Designing a minibinder against a RelE/ParE family toxin

The binder covered a surface where several strands and a C-terminal helix brought hydrophobic side chains together among charged ones. This surface belonged to a type II toxin-antitoxin system RelE/ParE family toxin from Lentisphaerota.

Target: MLEPTRKKRYTELSRVTAFMQEQSKEVQHEYADIVDELERNGRLSMPTGEKVDSTLFAIRVIQAGNVRVFYVYGKGNNIYGLHGYVKKTQQIPAKGKKLAEEIVKLLRKEGLL

Starting binder, 63 residues in three helices: MPESRSEFNRRAFRILDRFFDEVFAANPDYEEDSEPFFREFPRQFREPFRRFLEELRRELRAQ

Computed backbone of the complex, before any changes:
Amino acid sequence: MLEPTRKKRYTELSRVTAFMQEQSKEVQHEYADIVDELERNGRLSMPTGEKVDSTLFAIRVIQAGNVRVFYVYGKGNNIYGLHGYVKKTQQIPAKGKKLAEEIVKLLRKEGLL
Amino acid sequence: MPESRSEFNRRAFRILDRFFDEVFAANPDYEEDSEPFFREFPRQFREPFRRFLEELRRELRAQ
Repeated sequence: MLEPTRKKRYTELSRVTAFMQEQSKEVQHEYADIVDELERNGRLSMPTGEKVDSTLFAIRVIQAGNVRVFYVYGKGNNIYGLHGYVKKTQQIPAKGKKLAEEIVKLLRKEGLL
Repeated sequence: MPESRSEFNRRAFRILDRFFDEVFAANPDYEEDSEPFFREFPRQFREPFRRFLEELRRELRAQ
């Protein structure tokens, strides 16, 4: 069986990795499968992906838990994972979203987006 | 194998990641409210990033 060509490469901040390591093994496995889909196809769609705004997207881990990871598309066929959180309500946590937005501004200033 | 633009950008991202880790470990309050950090310390990201860019460009030109 031939493996499909990957369209994009997903890289995440170390803090996202640490956050995911705190989650159950089932969440981690589902997350890994979604990341694999994202890299192979270059995008996600509902239910595993959500467009938050014109720049920010979210991975949605929904079968094993209720976990989200903000991500953005960057230059050179890169995707960057910026912030993970456990969704406890329907509202996106303001501090986490603001952190992701500030990282986006920095990435743009440094020419990565 | 020569480093592509994609690989270059990934390495740049990892340098910024390391810098984030160091700053937020030393300043936990910035994790909760990062606006003062991003306003006051933009040089902290740019200088390591510029050194990385120049080093990498030298490798690309040496191909």

All interfaces and binding changes were computed by a model, not measured. Each step made several substitutions in the parent sequence, the best design so far, so individual effects could only be inferred. Substituted positions are the binder's, and the residues they touch are the target's.

1. The first step changed A to G at position 12, F to L at position 20, P to M at position 42 and L to M at position 53. A12 had touched target L112, and F20 target L13, I103 and L106. The variant was predicted to bind better and became the parent sequence. L20 kept L13 and I103, while the methionines grazed the target's C-terminal region. These light contacts did not clearly explain the gain.

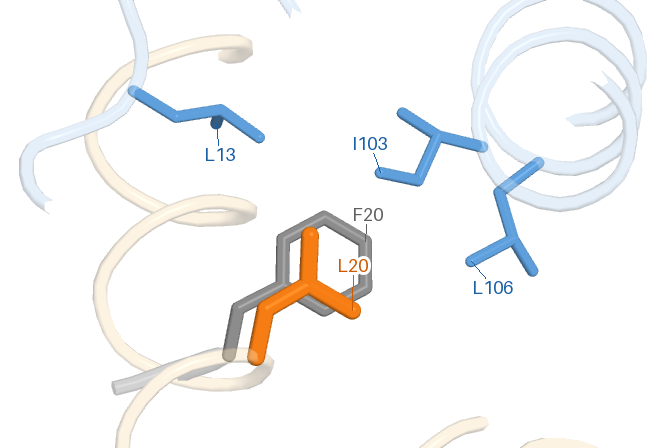
F to L at position 20 near target L13, I103 and L106, with the old side chain gray, the new orange and target residues blue. Dashes in these pictures mark polar contacts in a single prediction; the discussion ignores those that don't recur across predictions.

2. Next came G to V at position 12, F to Y at position 13, F to L at position 24 and R to K at position 46. F13 had nestled among target T11, E12, L13, Y80, L82 and L107. Predicted binding was far worse, and the binder could not be placed reliably. An added hydroxyl may have suited that largely hydrophobic pocket poorly.

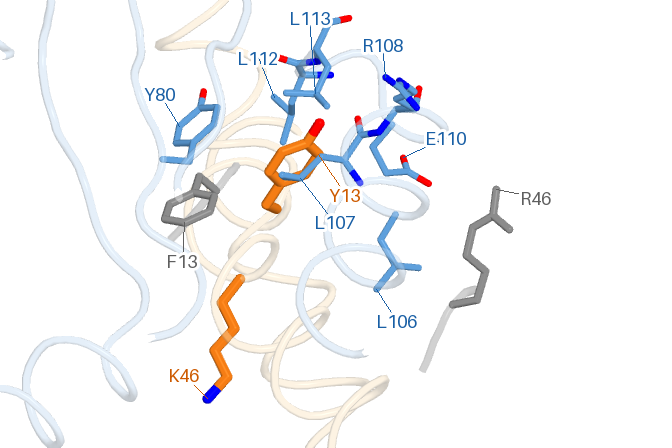
Overlay of F to Y at position 13 and R to K at position 46, with target Y80, L107 and E110.

3. This step combined N to L at position 9, F to Y at positions 13 and 38, and S to K at position 34. N9 had hydrogen-bonded to target K75 and Y80, and F38 had lain against the C-terminal helix. The design was predicted to bind far worse. No dependable arrangement emerged, and Y13, shared with step 2, was a plausible cause.

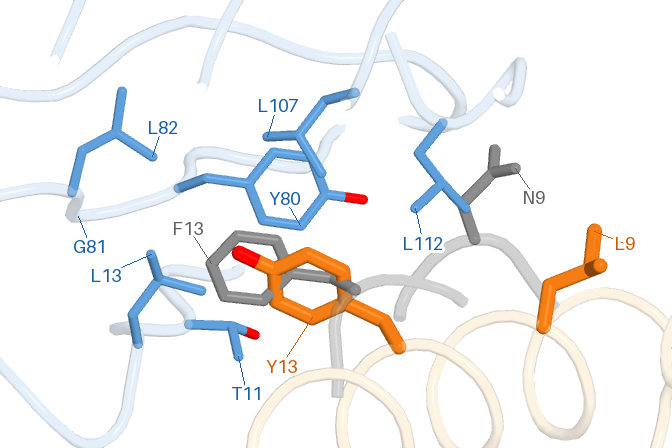
Substitutions at positions 9 and 13 beside target L13, Y80 and L112.

4. The substitutions were V to L at position 23, E to T at position 32, E to G at position 35 and F to E at position 52. Only E35 had engaged firmly, pairing with target K98 but lying near the like-charged E102. Predicted to bind far better, this variant became the parent sequence. G35 only brushed K98, while binder R14 gained target T11 and E12, and E31 formed a salt bridge with target R15. Reduced repulsion or a more flexible loop may have helped.

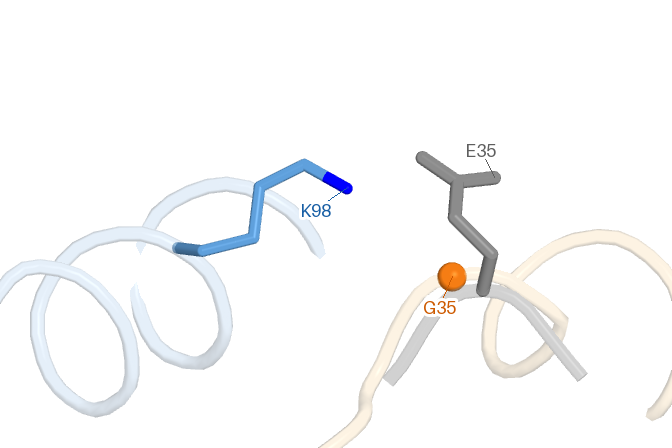
E to G at position 35 beside target K98.

5. The next variant carried S to R at position 6, E to R at position 22, T to G at position 32 and F to A at position 37. S6 had bonded to target G76 and N78, and F37 had covered L99, E102, I103 and L106. It was predicted to bind worse. Both sets of contacts vanished, alanine probably being too short to reach the helix.

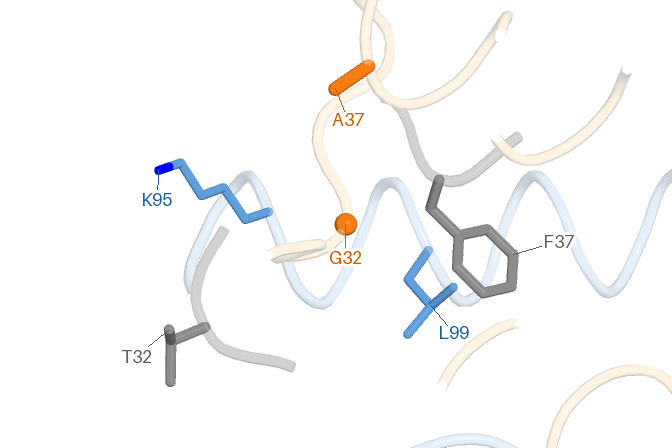
Overlay of substitutions at positions 32 and 37, with target K95 and L99.

6. R to H at position 14 accompanied L to V at position 16, F to L at position 38 and F to M at position 41. R14 had bonded to target E12's backbone, and the others had touched L106. Modelled binding was worse. V16 kept its partners, but the other three loosened or lost theirs, suggesting insufficient reach or bulk.

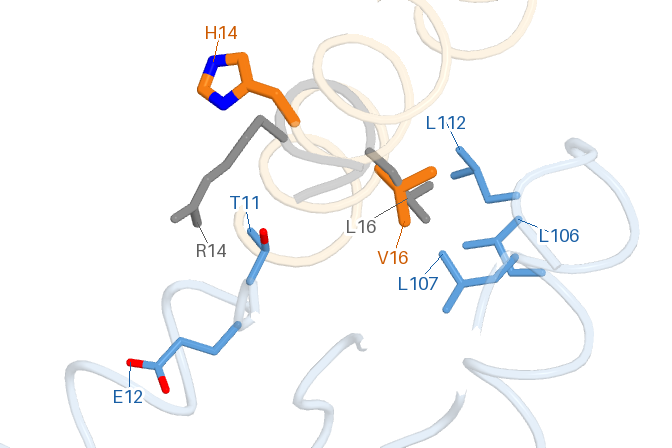
Substitutions at positions 14 and 16 near target E12, L106 and L107.

7. This step changed N to L at position 9, D to S at position 21, S to V at position 34 and G to E at position 35. N9 had touched target K75, Y80 and L112, and S34 had touched L99. The variant was predicted to bind worse. S21 and V34 added contacts, but L9 lacked the Y80 backbone bond and binder F37 lost packing, perhaps because the neighbouring loop rearranged.

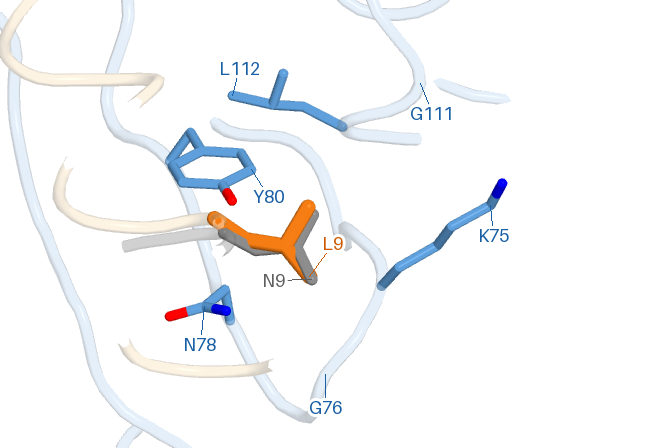
N to L at position 9 beside target K75, Y80 and L112.

8. L to Y at position 16 joined D to L at positions 17 and 21 and F to E at position 24. L16 had contacted target L106 and L107, and D17 had hydrogen-bonded to S14. Binding was predicted to be far worse, with no reliable placement. Leucine's inability to make those hydrogen bonds was one possible reason.

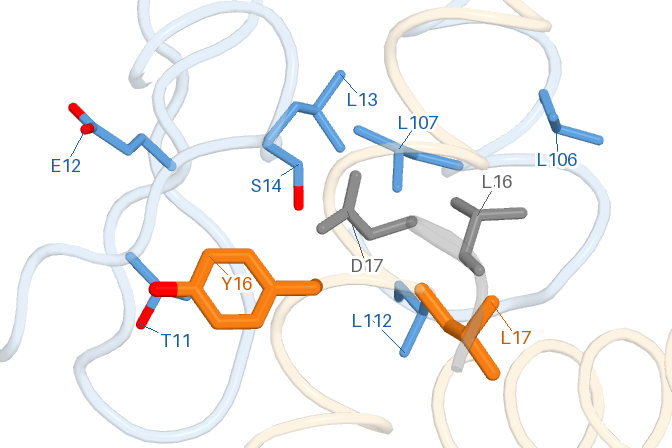
Overlay of substitutions at positions 16 and 17, with target S14, L106 and L107.

9. Next were D to A at position 21, F to Y at position 24, E to V at position 31 and G to Q at position 35. F24 and E31 had both held target R15. This design was predicted to bind worse. Y24 disengaged and V31 could not form the salt bridge, so a weakened hold on R15 probably contributed.

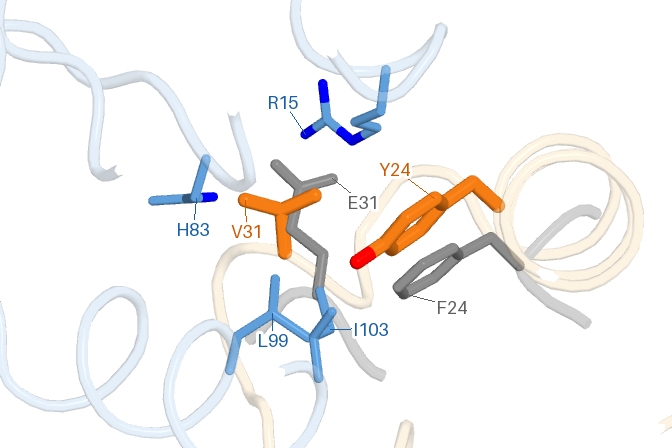
Substitutions at positions 24 and 31 near target R15 and L99.

10. The step introduced D to N at position 17, E to R at position 31, S to E at position 34 and M to L at position 53. D17 had bonded to target S14, and E31 to R15. Far worse binding was predicted. N17 preserved the hydrogen bonds, whereas R31 traded the salt bridge for a backbone bond, making charge reversal a likelier cause.

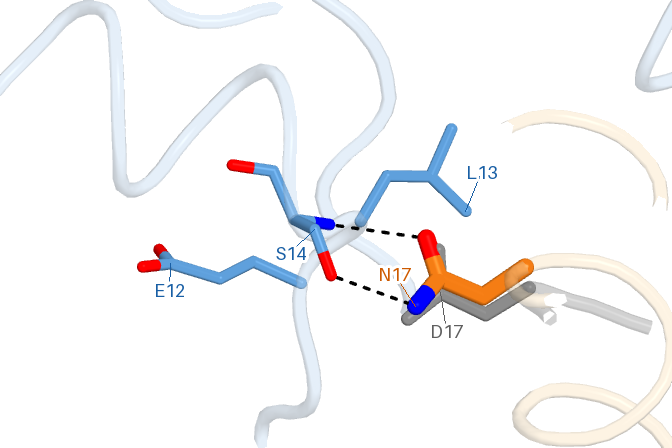
D to N at position 17 beside target L13 and S14.

11. N to L at position 9 came with R to S at position 10, F to Y at position 37 and F to V at position 38. R10 had touched target R9, and both phenylalanines the C-terminal helix. The variant was predicted to bind worse. It shifted, with S10, Y37 and V38 disengaged, suggesting that the lost packing had helped seat it.

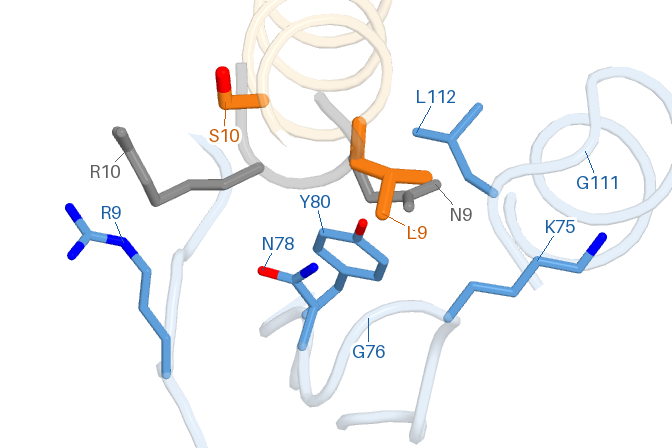
Substitutions at positions 9 and 10 near target R9, K75 and Y80.

12. The substitutions were L to S at position 16, D to N at position 21, M to F at position 42 and R to Y at position 46. L16 had rested on target L106 and L107, and M42 on K109. Predicted binding was far worse, and no trustworthy complex emerged. Small, polar serine may have left those leucines poorly covered.

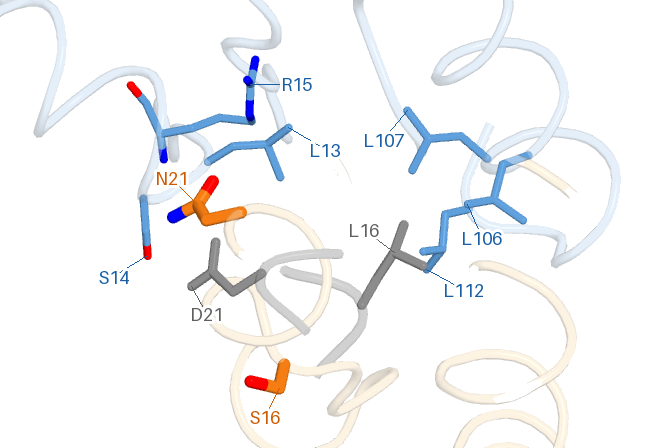
Overlay of substitutions at positions 16 and 21, with target S14, L106 and L107.

13. This step made R to Q at position 10, S to A at position 34, F to L at position 37 and M to F at position 53. R10 had faced the like-charged target R9, and F37 the C-terminal helix. The design was predicted to bind about as well, and the parent sequence stayed. Q10 hydrogen-bonded to target R9, T11 and N78, and F53 met E110 and L112, perhaps offsetting the packing lost at position 37.

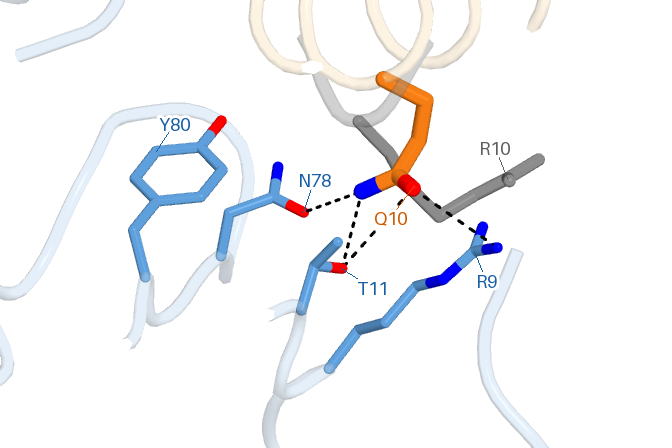
R to Q at position 10 beside target R9, T11 and N78.

14. F to H at position 13 joined L to F at position 16, M to Y at position 42 and F to Y at position 49. F13 had filled its pocket, and F49 had touched target E110. The variant was predicted to bind worse. H13 and both tyrosines formed hydrogen bonds, but H13 lost target T11, E12, L13 and L82, packing that apparently mattered more.

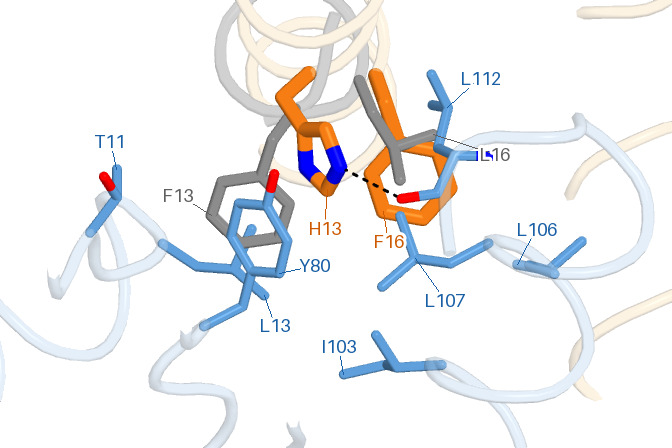
Substitutions at positions 13 and 16 near target L13, Y80 and L107.

15. Next came R to H at position 10, F to Y at position 13, S to Q at position 34 and R to K at position 46. F13's partners had included target L82, and S34 had touched L99. Computed binding was far worse. Y13 bonded to the backbone of target L13 and G81 but lost L82, and binder F37 lost packing. The new bonds seemingly did not repay burying a hydroxyl.

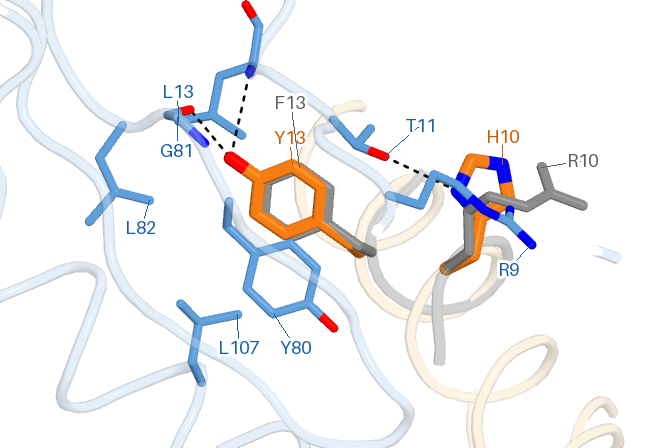
Substitutions at positions 10 and 13 near target R9, G81 and L82.

16. The variant carried G to E at position 12, F to N at position 37, R to K at position 46 and F to Y at position 49. G12 had grazed target L112, and F37 had covered the helix around I103. It was predicted to bind worse. Binder E12 reached L112 and Y49 bonded to E110, but polar N37 disengaged, probably outweighing both gains.

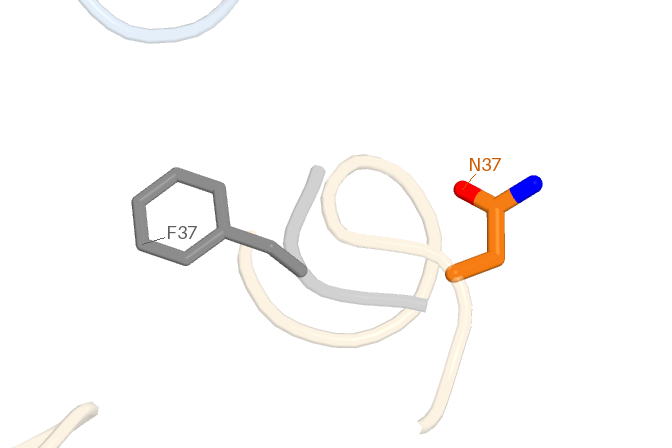
Overlay of F to N at position 37.

17. R to A at position 14 accompanied L to M at position 16, D to R at position 21 and E to V at position 31. R14 had bonded to target E12, and E31 to R15. Worse binding was predicted. M16 kept its partners, but both polar links disappeared, which may explain why the binder shifted.

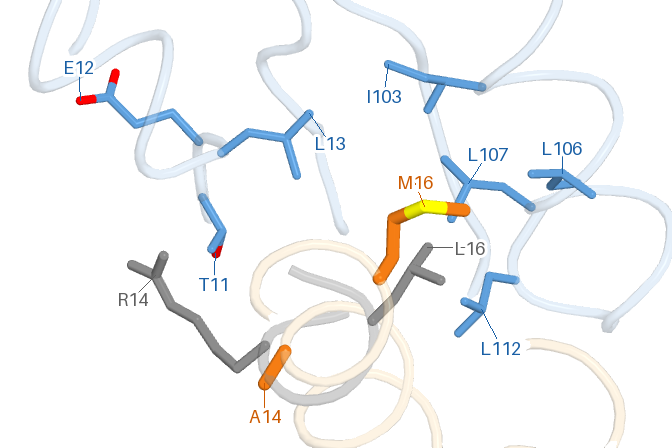
Substitutions at positions 14 and 16 near target T11, E12 and L106.

18. This step changed N to H at position 9, R to Q at position 10, F to I at position 24 and F to H at position 49. F24 had lain against target R15 and L99. The design was predicted to bind far worse. The other three positions kept their partners, but I24 only skimmed R15, and binder F13 and R14 lost contacts. Removing the flat ring at position 24 may have unsettled the first helix.

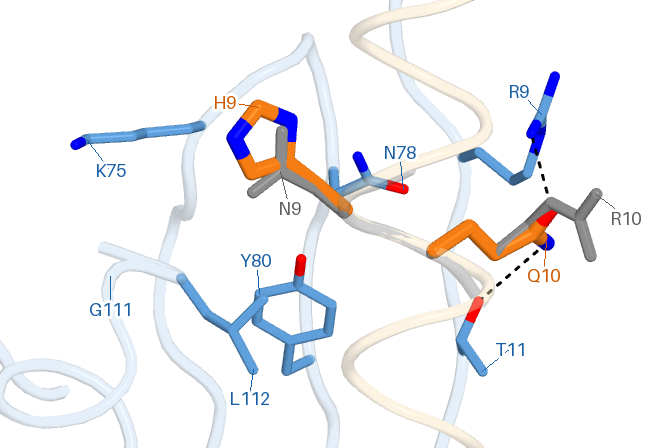
Substitutions at positions 9 and 10 near target R9, T11 and Y80.

19. F to Y at positions 13 and 24 came with L to Y at position 20 and R to L at position 46. F13 and L20 had shared target L13. Binding was predicted to be far worse. The binder shifted, Y20 moved to target L99 and I103, and Y13 made backbone bonds while losing L82 and L107, again suggesting a poor fit for the hydroxyl.

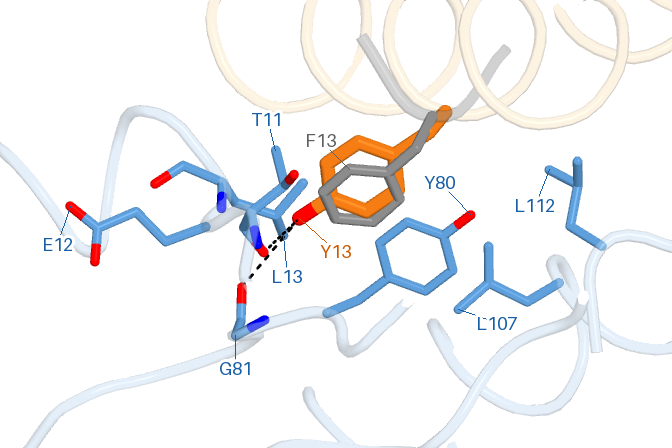
F to Y at position 13 beside target L13, Y80 and G81.

The best design came from step 4 and was predicted to bind far better than the start, with a confidently modelled interface. It carried G12, L20, M42 and M53 from step 1, plus L23, T32, G35 and E52.

Final binder: MPESRSEFNRRGFRILDRFLDELFAANPDYETDSGPFFREFMRQFREPFRREMEELRRELRAQ

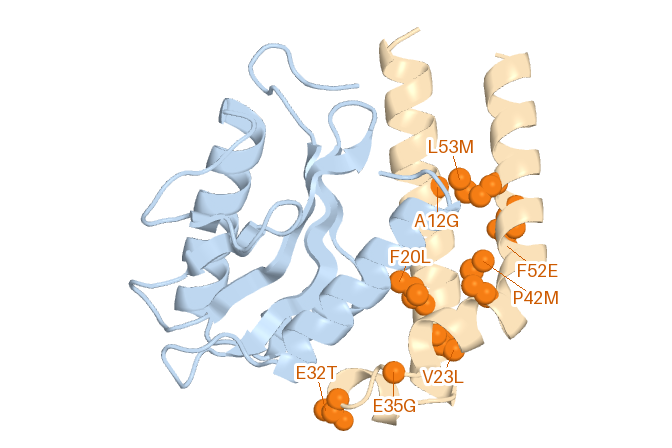
The final complex, with the target pale blue, the binder pale orange and side chains differing from the start as orange spheres.

The predictions favored a hydrophobic centre: binder F13 in the pocket lined by target L13, Y80, L82 and L107, L16 against target L106 and L107, and F24 against target R15 and L99. Binder F37, F38 and F41 covered the C-terminal helix, although leucine at position 37 was tolerated alongside gains elsewhere. Around this centre, they favored D17 hydrogen-bonding to target S14, R14 reaching target E12's backbone, acidic E31 opposite target R15, and glycine at loop position 35. Although no substitution was tested alone, the predictions argued against tyrosine at position 13, replacing the phenylalanine at 24, losing the negative charge at 31, and tiny or polar residues at 37. Extra hydrogen bonds seldom appeared to compensate for lost hydrophobic packing.